Scientist: The target is bacterial N5-carboxyaminoimidazole ribonucleotide mutase: MSDTSAPRVGIIMGSLSDWETMQNASATLEALGVACETKVVSAHRTPDLLFDYAAKAESRGLEVIIAGAGGAAHLPGMCAAKTLLPVLGVPVESKVLRGVDSLLSIVQMPAGVPVATFAIGKAGAINAALFAAQILARRDPAVRAALARHRDDQTRSVLDRPDPRGTSS

The starting minibinder is: HFDLLFLFSGDYNSEGIYELADFLFQEIVENIPPDEYDEVLEEVEEKIEEYKESAEFGFMPEWNQFMVDMLENMYDRLEAMIEEERQ

This is the structural model for those sequences.
């Protein structure tokens, strides 16, 4: 019922295998009440689709794009080259190189075309979504309140387990 | 073994990142379990082709060429490790 409004954040990924990681971004935004869309767009196999997506994103009402990719992870950078919207890059863990190649392929963008780059894997997907919400919150009090509640829930969770060892006193 | 942590404490330029990447990738290869050698060799071949296509596409060509060169070295090292295991 909620979230029948137009999406504000686009979540794109290079292949369906990235969804296990990238669904964490979607879930985080949904929990904050931020409308988002998800799409598989291969930089390598469907570059025209990627360029069209990026070029039209702002006019479609998107405010932020979260892009996840593994290996030769050029999806975030190629997206960022075609839009003025903020692009948040999530390096997806890869076989053999464990996402280090993903990270370096994203973060080592040449000067002039930035991608804000997050941690490898699930944590990066969550933090990219939180960062997207922070961008929106600058002009959206409802998103700001949702973030504040999210932060309070984290604090309460830590206070409920003050001793990580679980030692009885 | 903690000397790598101190390398990140100063100004580290892009050339240093390439050297760090090469070191990390060589360490990955040297720690592959022998029963995974054939699977990893196949995956490295696939990655070589992926980065070659990316380099020809023209996006970040220096990084992609570095990755091709490094992955080809990993391939050669794995072949040597497979031969050593057979002896």
């Amino acid at each position: 019922m909620s979230d029948t409004s137009a999406p504000r954040v686009g979540i794109i990924m290079g292949s369906l295998s990235d969804w296990e990681t990238m669904q964490n971004a979607s879930a985080t935004l949904e929990a904050l009440g931020v409308a988002c869309e998800t799409k598989v767009v291969s930089a390598h196999r469907t570059p025209d689709l990627l360029f069209d997506y990026a070029a039209k994103a702002e006019s479609r009402g998107l405010e932020v794009i979260i892009a996840g990719a593994g290996g030769a992870a050029h999806l975030p950078g190629m997206c960022a080259a075609k839009t003025l919207l903020p692009v948040l890059g999530v390096p997806v863990e890869s076989k053999v190189l464990r996402g280090v190649d993903s990270l370096l392929s994203i973060v080592q963008m040449p000067a002039g075309v930035p991608v804000a780059t997050f941690a490898i894997g699930k944590a990066g997907a969550i933090n990219a979504a939180l960062f997207a919400a922070q961008i929106l919150a600058r002009r959206d009090p409802a998103v700001r309140a949702a973030l504040a509640r999210h932060r309070d829930d984290q604090t309460r969770s830590v206070l409920d387990r003050p001793d990580p060892r679980g030692t009885s006193s | 073994h903690f000397d790598l942590l101190f390398l990140f404490s100063g100004d580290y330029n892009s050339e240093g990142i390439y050297e760090l990447a090469d070191f990390l990738f060589q360490e990955i290869v040297e720690n592959i379990p022998p029963d995974e050698y054939d699977e990893v060799l196949e995956e490295v071949e696939e990655k070589i082709e992926e980065y070659k296509e990316s380099a020809e596409f023209g996006f970040m060509p220096e990084w992609n060429q570095f990755m091709v060169d490094m992955l080809e070295n990993m391939y050669d090292r794995l072949e040597a490790m497979i031969e050593e295991e057979r002896q």

Colleague: Every structure and every verdict on binding here is computed, not measured.

Scientist: The first mutant puts glutamine in place of binder Ser54 and histidine in place of Phe59. The serine grazes target His44, Ala72 and His74, while the phenylalanine rests against His74, Gly77, Met78 and Met109. Worth it?

Colleague: Probably not; binding is predicted to fall, and no reliable pose emerges. Histidine may be too polar for that methionine-lined patch, though Gln54 could also be responsible. We keep the starting design.

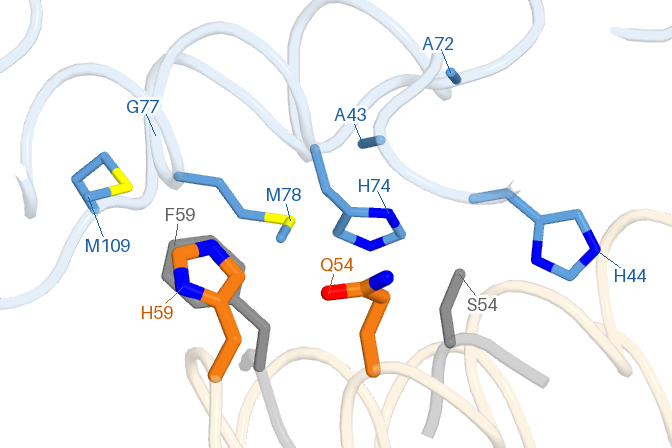
Binder substitutions Phe59His and Ser54Gln near target His44, His74, Met78 and Met109, with old side chains gray, new ones orange and target residues blue. These views use one predicted model apiece and draw its polar contacts as dashes; a bond that most other predictions lack is treated as absent in the text.

Scientist: What about aspartate in place of Ser14, which has no stable target contact, and tyrosine in place of Trp63, which touches target Leu104 and hydrogen-bonds to Ser105?

Colleague: The modelled interaction tightens. Tyr63 keeps those contacts, reaches target His74 and adds hydrogen bonds to the backbone of Asp101 and Ser105. Binder Tyr51 also bonds to Ser105, although Glu43 loses a salt bridge and Glu50 lets go. Asp14 has no steady contact, so tyrosine's ring and hydroxyl are the likelier explanation. Both substitutions enter the working design.

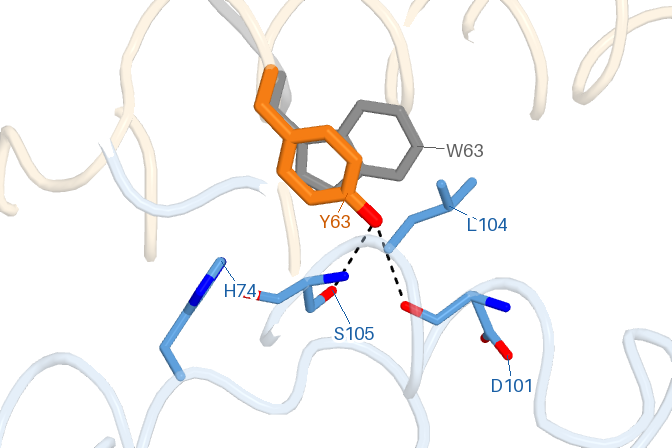
Binder Trp63Tyr with target His74, Asp101, Leu104 and Ser105.

Scientist: Does binding improve with tyrosine in place of Met60 and lysine in place of Met67? Met60 lies against target Gln108 and Met109, and Met67 brushes Leu97 and Asp101.

Colleague: No, predicted binding declines sharply, with no dependable pose. A rigid ring may not fit where flexible methionine does, or lysine may bury a charge.

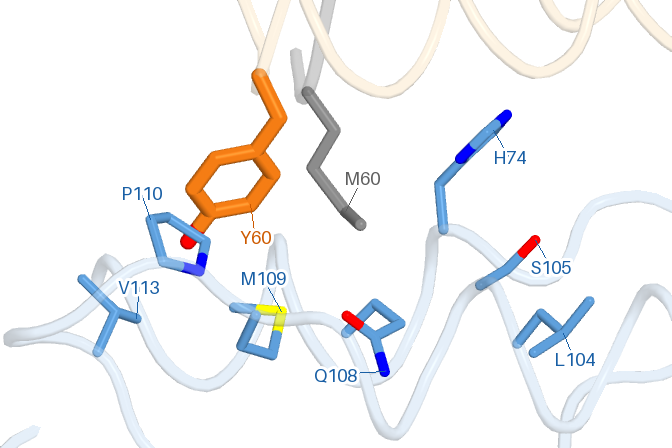
Binder Met60Tyr with target His74, Gln108, Met109 and Pro110.

Scientist: True or false: glycine in place of the noncontacting Asp14, plus glutamate in place of Phe59 on the target's Met78 and Met109 patch, would cost binding.

Colleague: True, a great deal is predicted to be lost, and the binder has no convincing placement. A carboxylate probably suits that greasy patch poorly, and glycine could also loosen the binder's second helix.

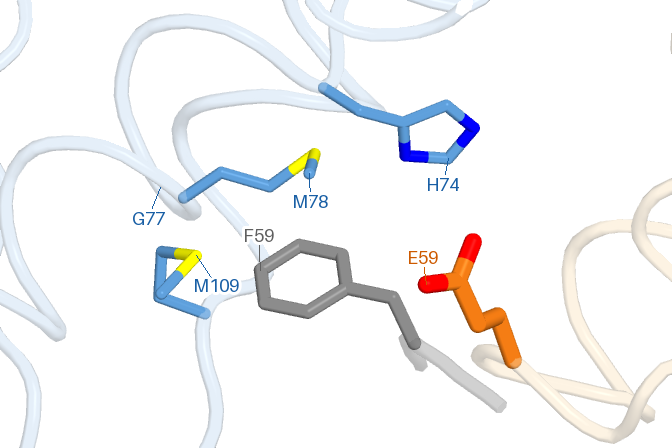
Binder Phe59Glu with target His74, Gly77, Met78 and Met109.

Scientist: What's your estimate for tryptophan back in place of Tyr63, with tyrosine in place of Asn73? Tyr63 engages target His74, Asp101, Leu104 and Ser105; Asn73 has no regular partner there.

Colleague: Binding weakens greatly, by this estimate, and the pose becomes uncertain. Losing the hydroxyl may matter, but the starting design docks with Trp63, so Tyr73 or the combination may contribute.

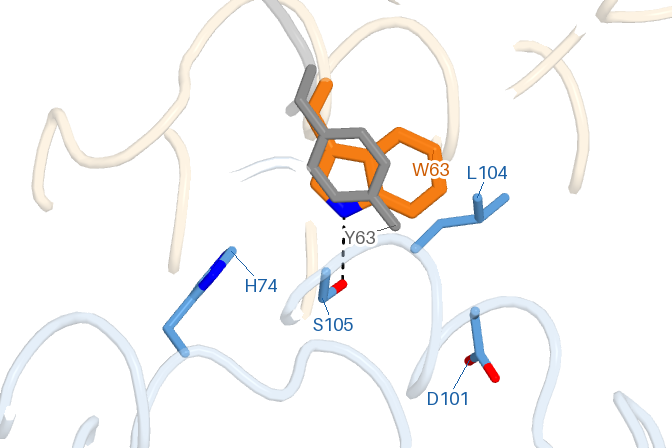
Binder Tyr63Trp with target His74, Asp101, Leu104 and Ser105.

Scientist: Does histidine in place of Tyr51, with glutamine in place of Met81, help or hurt? Tyr51 sits on target Ala72 and hydrogen-bonds to Ser105 and the Gly71 backbone. Met81 makes no lasting contact.

Colleague: Neither, in the prediction. His51 stays on Ala72 without those bonds, Gln81 remains uninvolved, and the backbone of binder Leu7 bonds to target Gln108. Tyrosine's bonds seem dispensable here, or else compensated. The working design is unchanged.

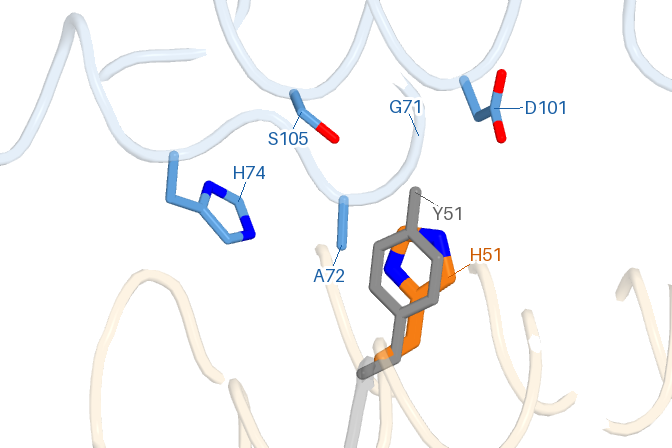
Binder Tyr51His with target Gly71, Ala72 and Ser105.

Scientist: I'm thinking about proline in place of that same Tyr51, and leucine in place of Ile28, which nestles against target Val96 and Leu97. Worth it?

Colleague: Probably not; a steep fall in binding is predicted, without a trustworthy pose. Proline removes the ring and probably distorts the binder's third helix. Leucine is the milder change, but its effect isn't isolated.

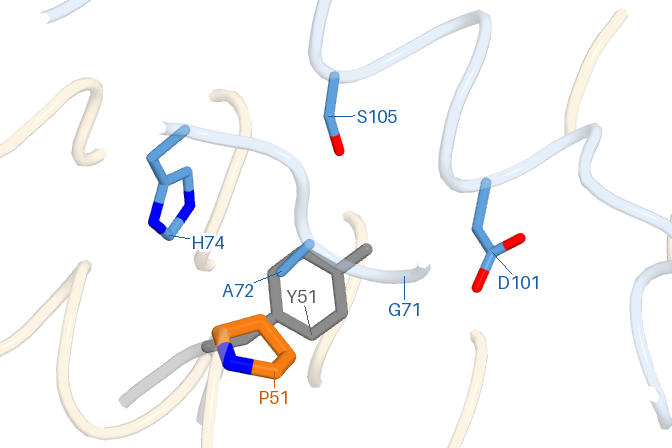
Binder Tyr51Pro with target Gly71, Ala72 and Ser105.

Scientist: Say what histidine in place of Phe25 and proline in place of Lys47 do. Phe25 covers target Leu97, Val100 and Leu104. Lys47 touches Leu97, bonds to the Lys95 backbone and forms a salt bridge with Asp101.

Colleague: They loosen the predicted interaction. His25 has no steady contact, and Pro47 only skims target Ala72. New backbone bonds from binder Leu7 and Phe8 to target Gln108 apparently cannot offset losing both nonpolar packing and the Asp101 charge pair.

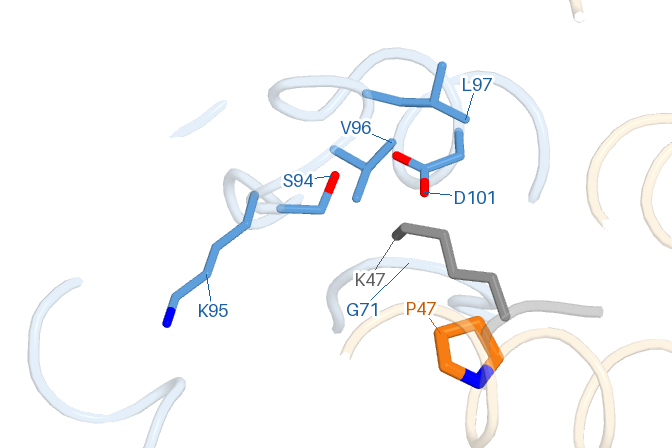
Binder Lys47Pro with target Lys95, Leu97 and Asp101.

Scientist: Is binding any better with arginine in place of Lys47 and histidine in place of Tyr51, the residues that bond to target Asp101 and Ser105, respectively?

Colleague: No, computed binding is far weaker. Arg47 lies against target Gly71 with no salt bridge, His51 keeps only Ala72, and binder Ile28 leaves target Val96. Since His51 is tolerated alongside lysine, giving up both sets of polar contacts together may be the problem.

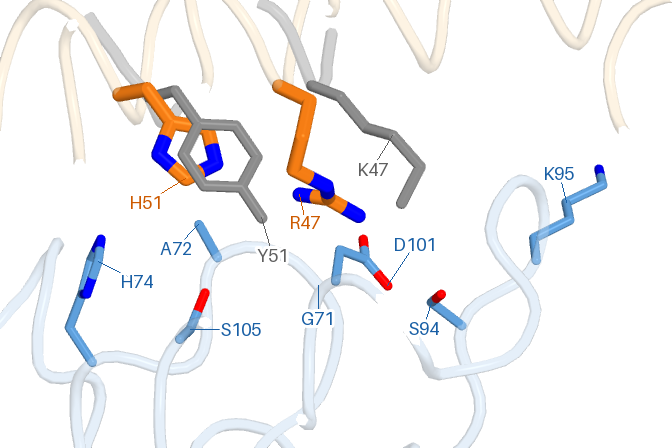
Binder Lys47Arg and Tyr51His with target Gly71, Ala72, Asp101 and Ser105.

Scientist: True or false: aspartate in place of Glu43 and tyrosine in place of Phe59 would cost binding. Glu43 leans on target Lys95 and Val96, and Phe59 on His74, Gly77, Met78 and Met109.

Colleague: True, the model has binding dropping. The shorter Asp43 loses Lys95, Tyr59 loses Gly77 and Met109, and binder Tyr63 slips off His74, despite some new contacts elsewhere. Even an added hydroxyl may be unwelcome in that patch, though Asp43 could share the cost.

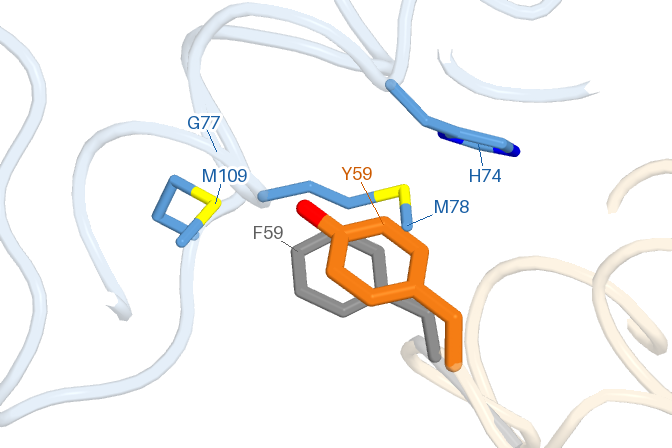
Binder Phe59Tyr with target His74, Gly77, Met78 and Met109.

Scientist: How would you judge histidine in place of Ile32, a loop residue with no steady contact, and arginine in place of Lys47, the partner of target Lys95, Leu97 and Asp101?

Colleague: Binding strengthens, by this estimate. Arg47 retains the Asp101 salt bridge and settles against target Gly71 and Ala72, while His32 just brushes Val96. Binder Tyr51 gains a bond to the Asp101 backbone, and Tyr12 one to Gln108. Given the arginine mutant with His51, arginine may need Tyr51 beside it, although His32 could contribute. The working design takes both substitutions.

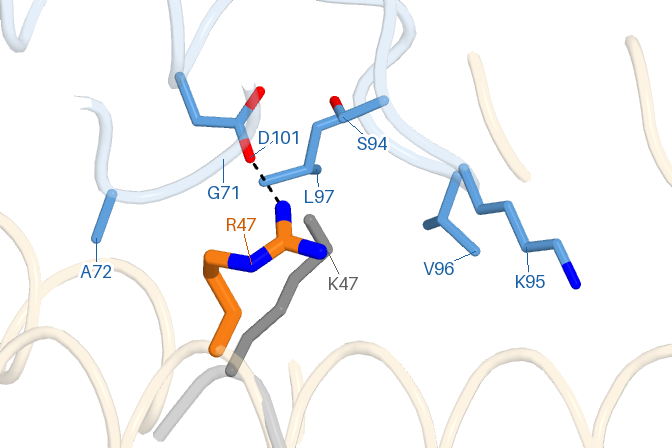
Binder Lys47Arg with target Gly71, Ala72, Lys95, Leu97 and Asp101.

Scientist: Take tyrosine in place of Ser54, which hydrogen-bonds to target His44, and aspartate in place of Asn64, which hydrogen-bonds to His74. Help or hurt?

Colleague: They're predicted to help, and both are carried forward. Tyr54 packs against target Ala72 and His74, while binder Glu53 takes over the His44 bond. Asp64 keeps its bond and presses against His74, as binder Met60 now does too. Enclosing that histidine with a ring and a charged acceptor plausibly explains the gain.

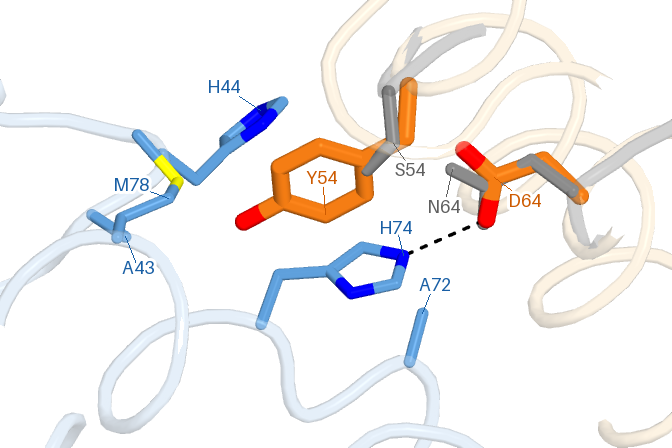
Binder Ser54Tyr and Asn64Asp with target His44, Ala72 and His74.

Scientist: Would lysine in place of Phe8 and tryptophan in place of Ile28 be worthwhile? They currently rest on target Leu104 and Val96, respectively.

Colleague: Probably not; expected binding falls a long way. Lys8 merely grazes target Gln108, and Trp28 Lys95, while binder Glu43 also loses Val96. Charge at one position and bulk at the other probably spoil two nonpolar contacts.

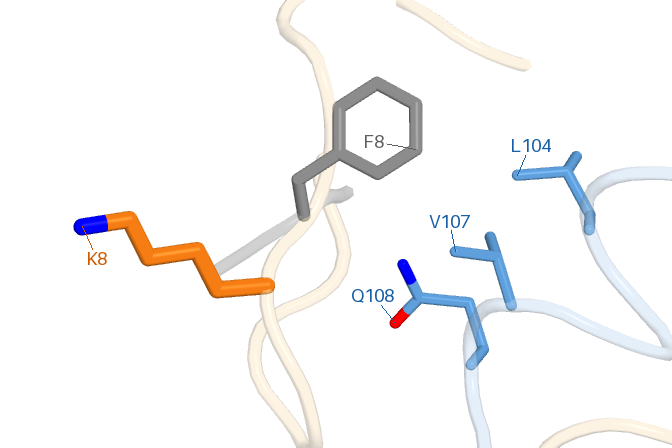
Binder Phe8Lys with target Leu104, Val107 and Gln108.

Scientist: What happens with glutamate in place of Asp64, which bonds to target His74, and phenylalanine in place of Leu71, which touches target Leu97?

Colleague: The modelled interaction loosens greatly. Glu64 touches His74 without the hydrogen bond, and Phe71 hardly meets Leu97. Binder Leu24 and Ile28 also lose target Val100 and Val96. Both replacements keep the general chemistry but are larger, suggesting a problem of fit.

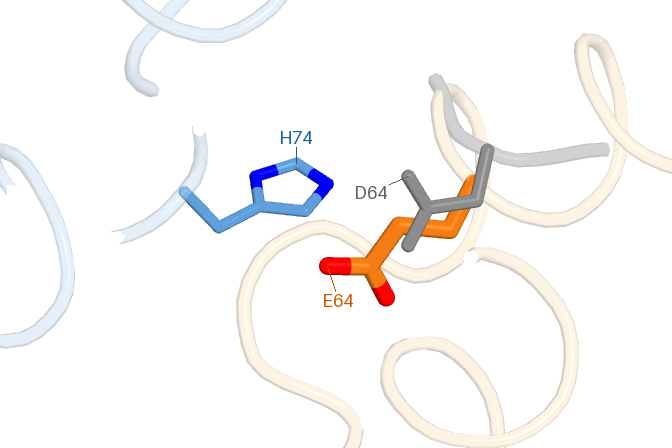
Binder Asp64Glu with target His74.

Scientist: Does binding improve with leucine in place of Met67, which lies against target Asp101, and glutamate in place of Leu71, the neighbor of target Leu97?

Colleague: No, predicted binding drops heavily, and no credible pose remains. Glutamate would put a charge against nonpolar Leu97 and could repel Asp101, while branched leucine may fit less well than methionine.

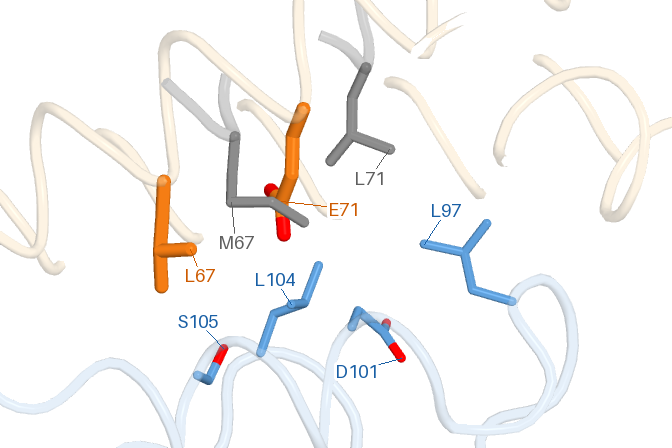
Binder Met67Leu and Leu71Glu with target Leu97, Asp101, Leu104 and Ser105.

Scientist: Which design comes out best overall?

Colleague: The working design with Asp14, His32, Arg47, Tyr54, Tyr63 and Asp64. It has a confidently modelled interface and is predicted to bind far better than the starting design: HFDLLFLFSGDYNDEGIYELADFLFQEIVENHPPDEYDEVLEEVEERIEEYKEYAEFGFMPEYDQFMVDMLENMYDRLEAMIEEERQ

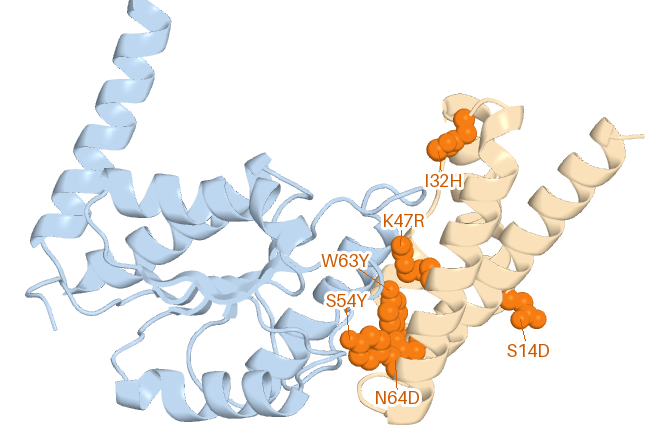
The final complex, with the target pale blue, the binder pale orange and side chains that differ from the start as orange spheres.

Scientist: So what does this target want from a binder?

Colleague: The predictions favor nonpolar packing around a few polar anchors, though paired substitutions leave individual contributions uncertain. Binder Phe59 suits the target's Met78 and Met109 patch, with flexible Met60 alongside. Target His74 is best surrounded by Tyr54, Tyr63 and a short acceptor, Asp64. Target Asp101 and Ser105 favor a positive charge at binder position 47 and tyrosines at 51 and 63. Binder Phe8, Leu24, Ile28 and Leu71 supply nonpolar cover for target Leu104, Val100, Val96 and Leu97.

The predictions argue against polar replacements at binder positions 8, 25, 59 and 71, extra bulk at 28, 60, 64 and 71, proline in the third helix, and pairing Arg47 with His51.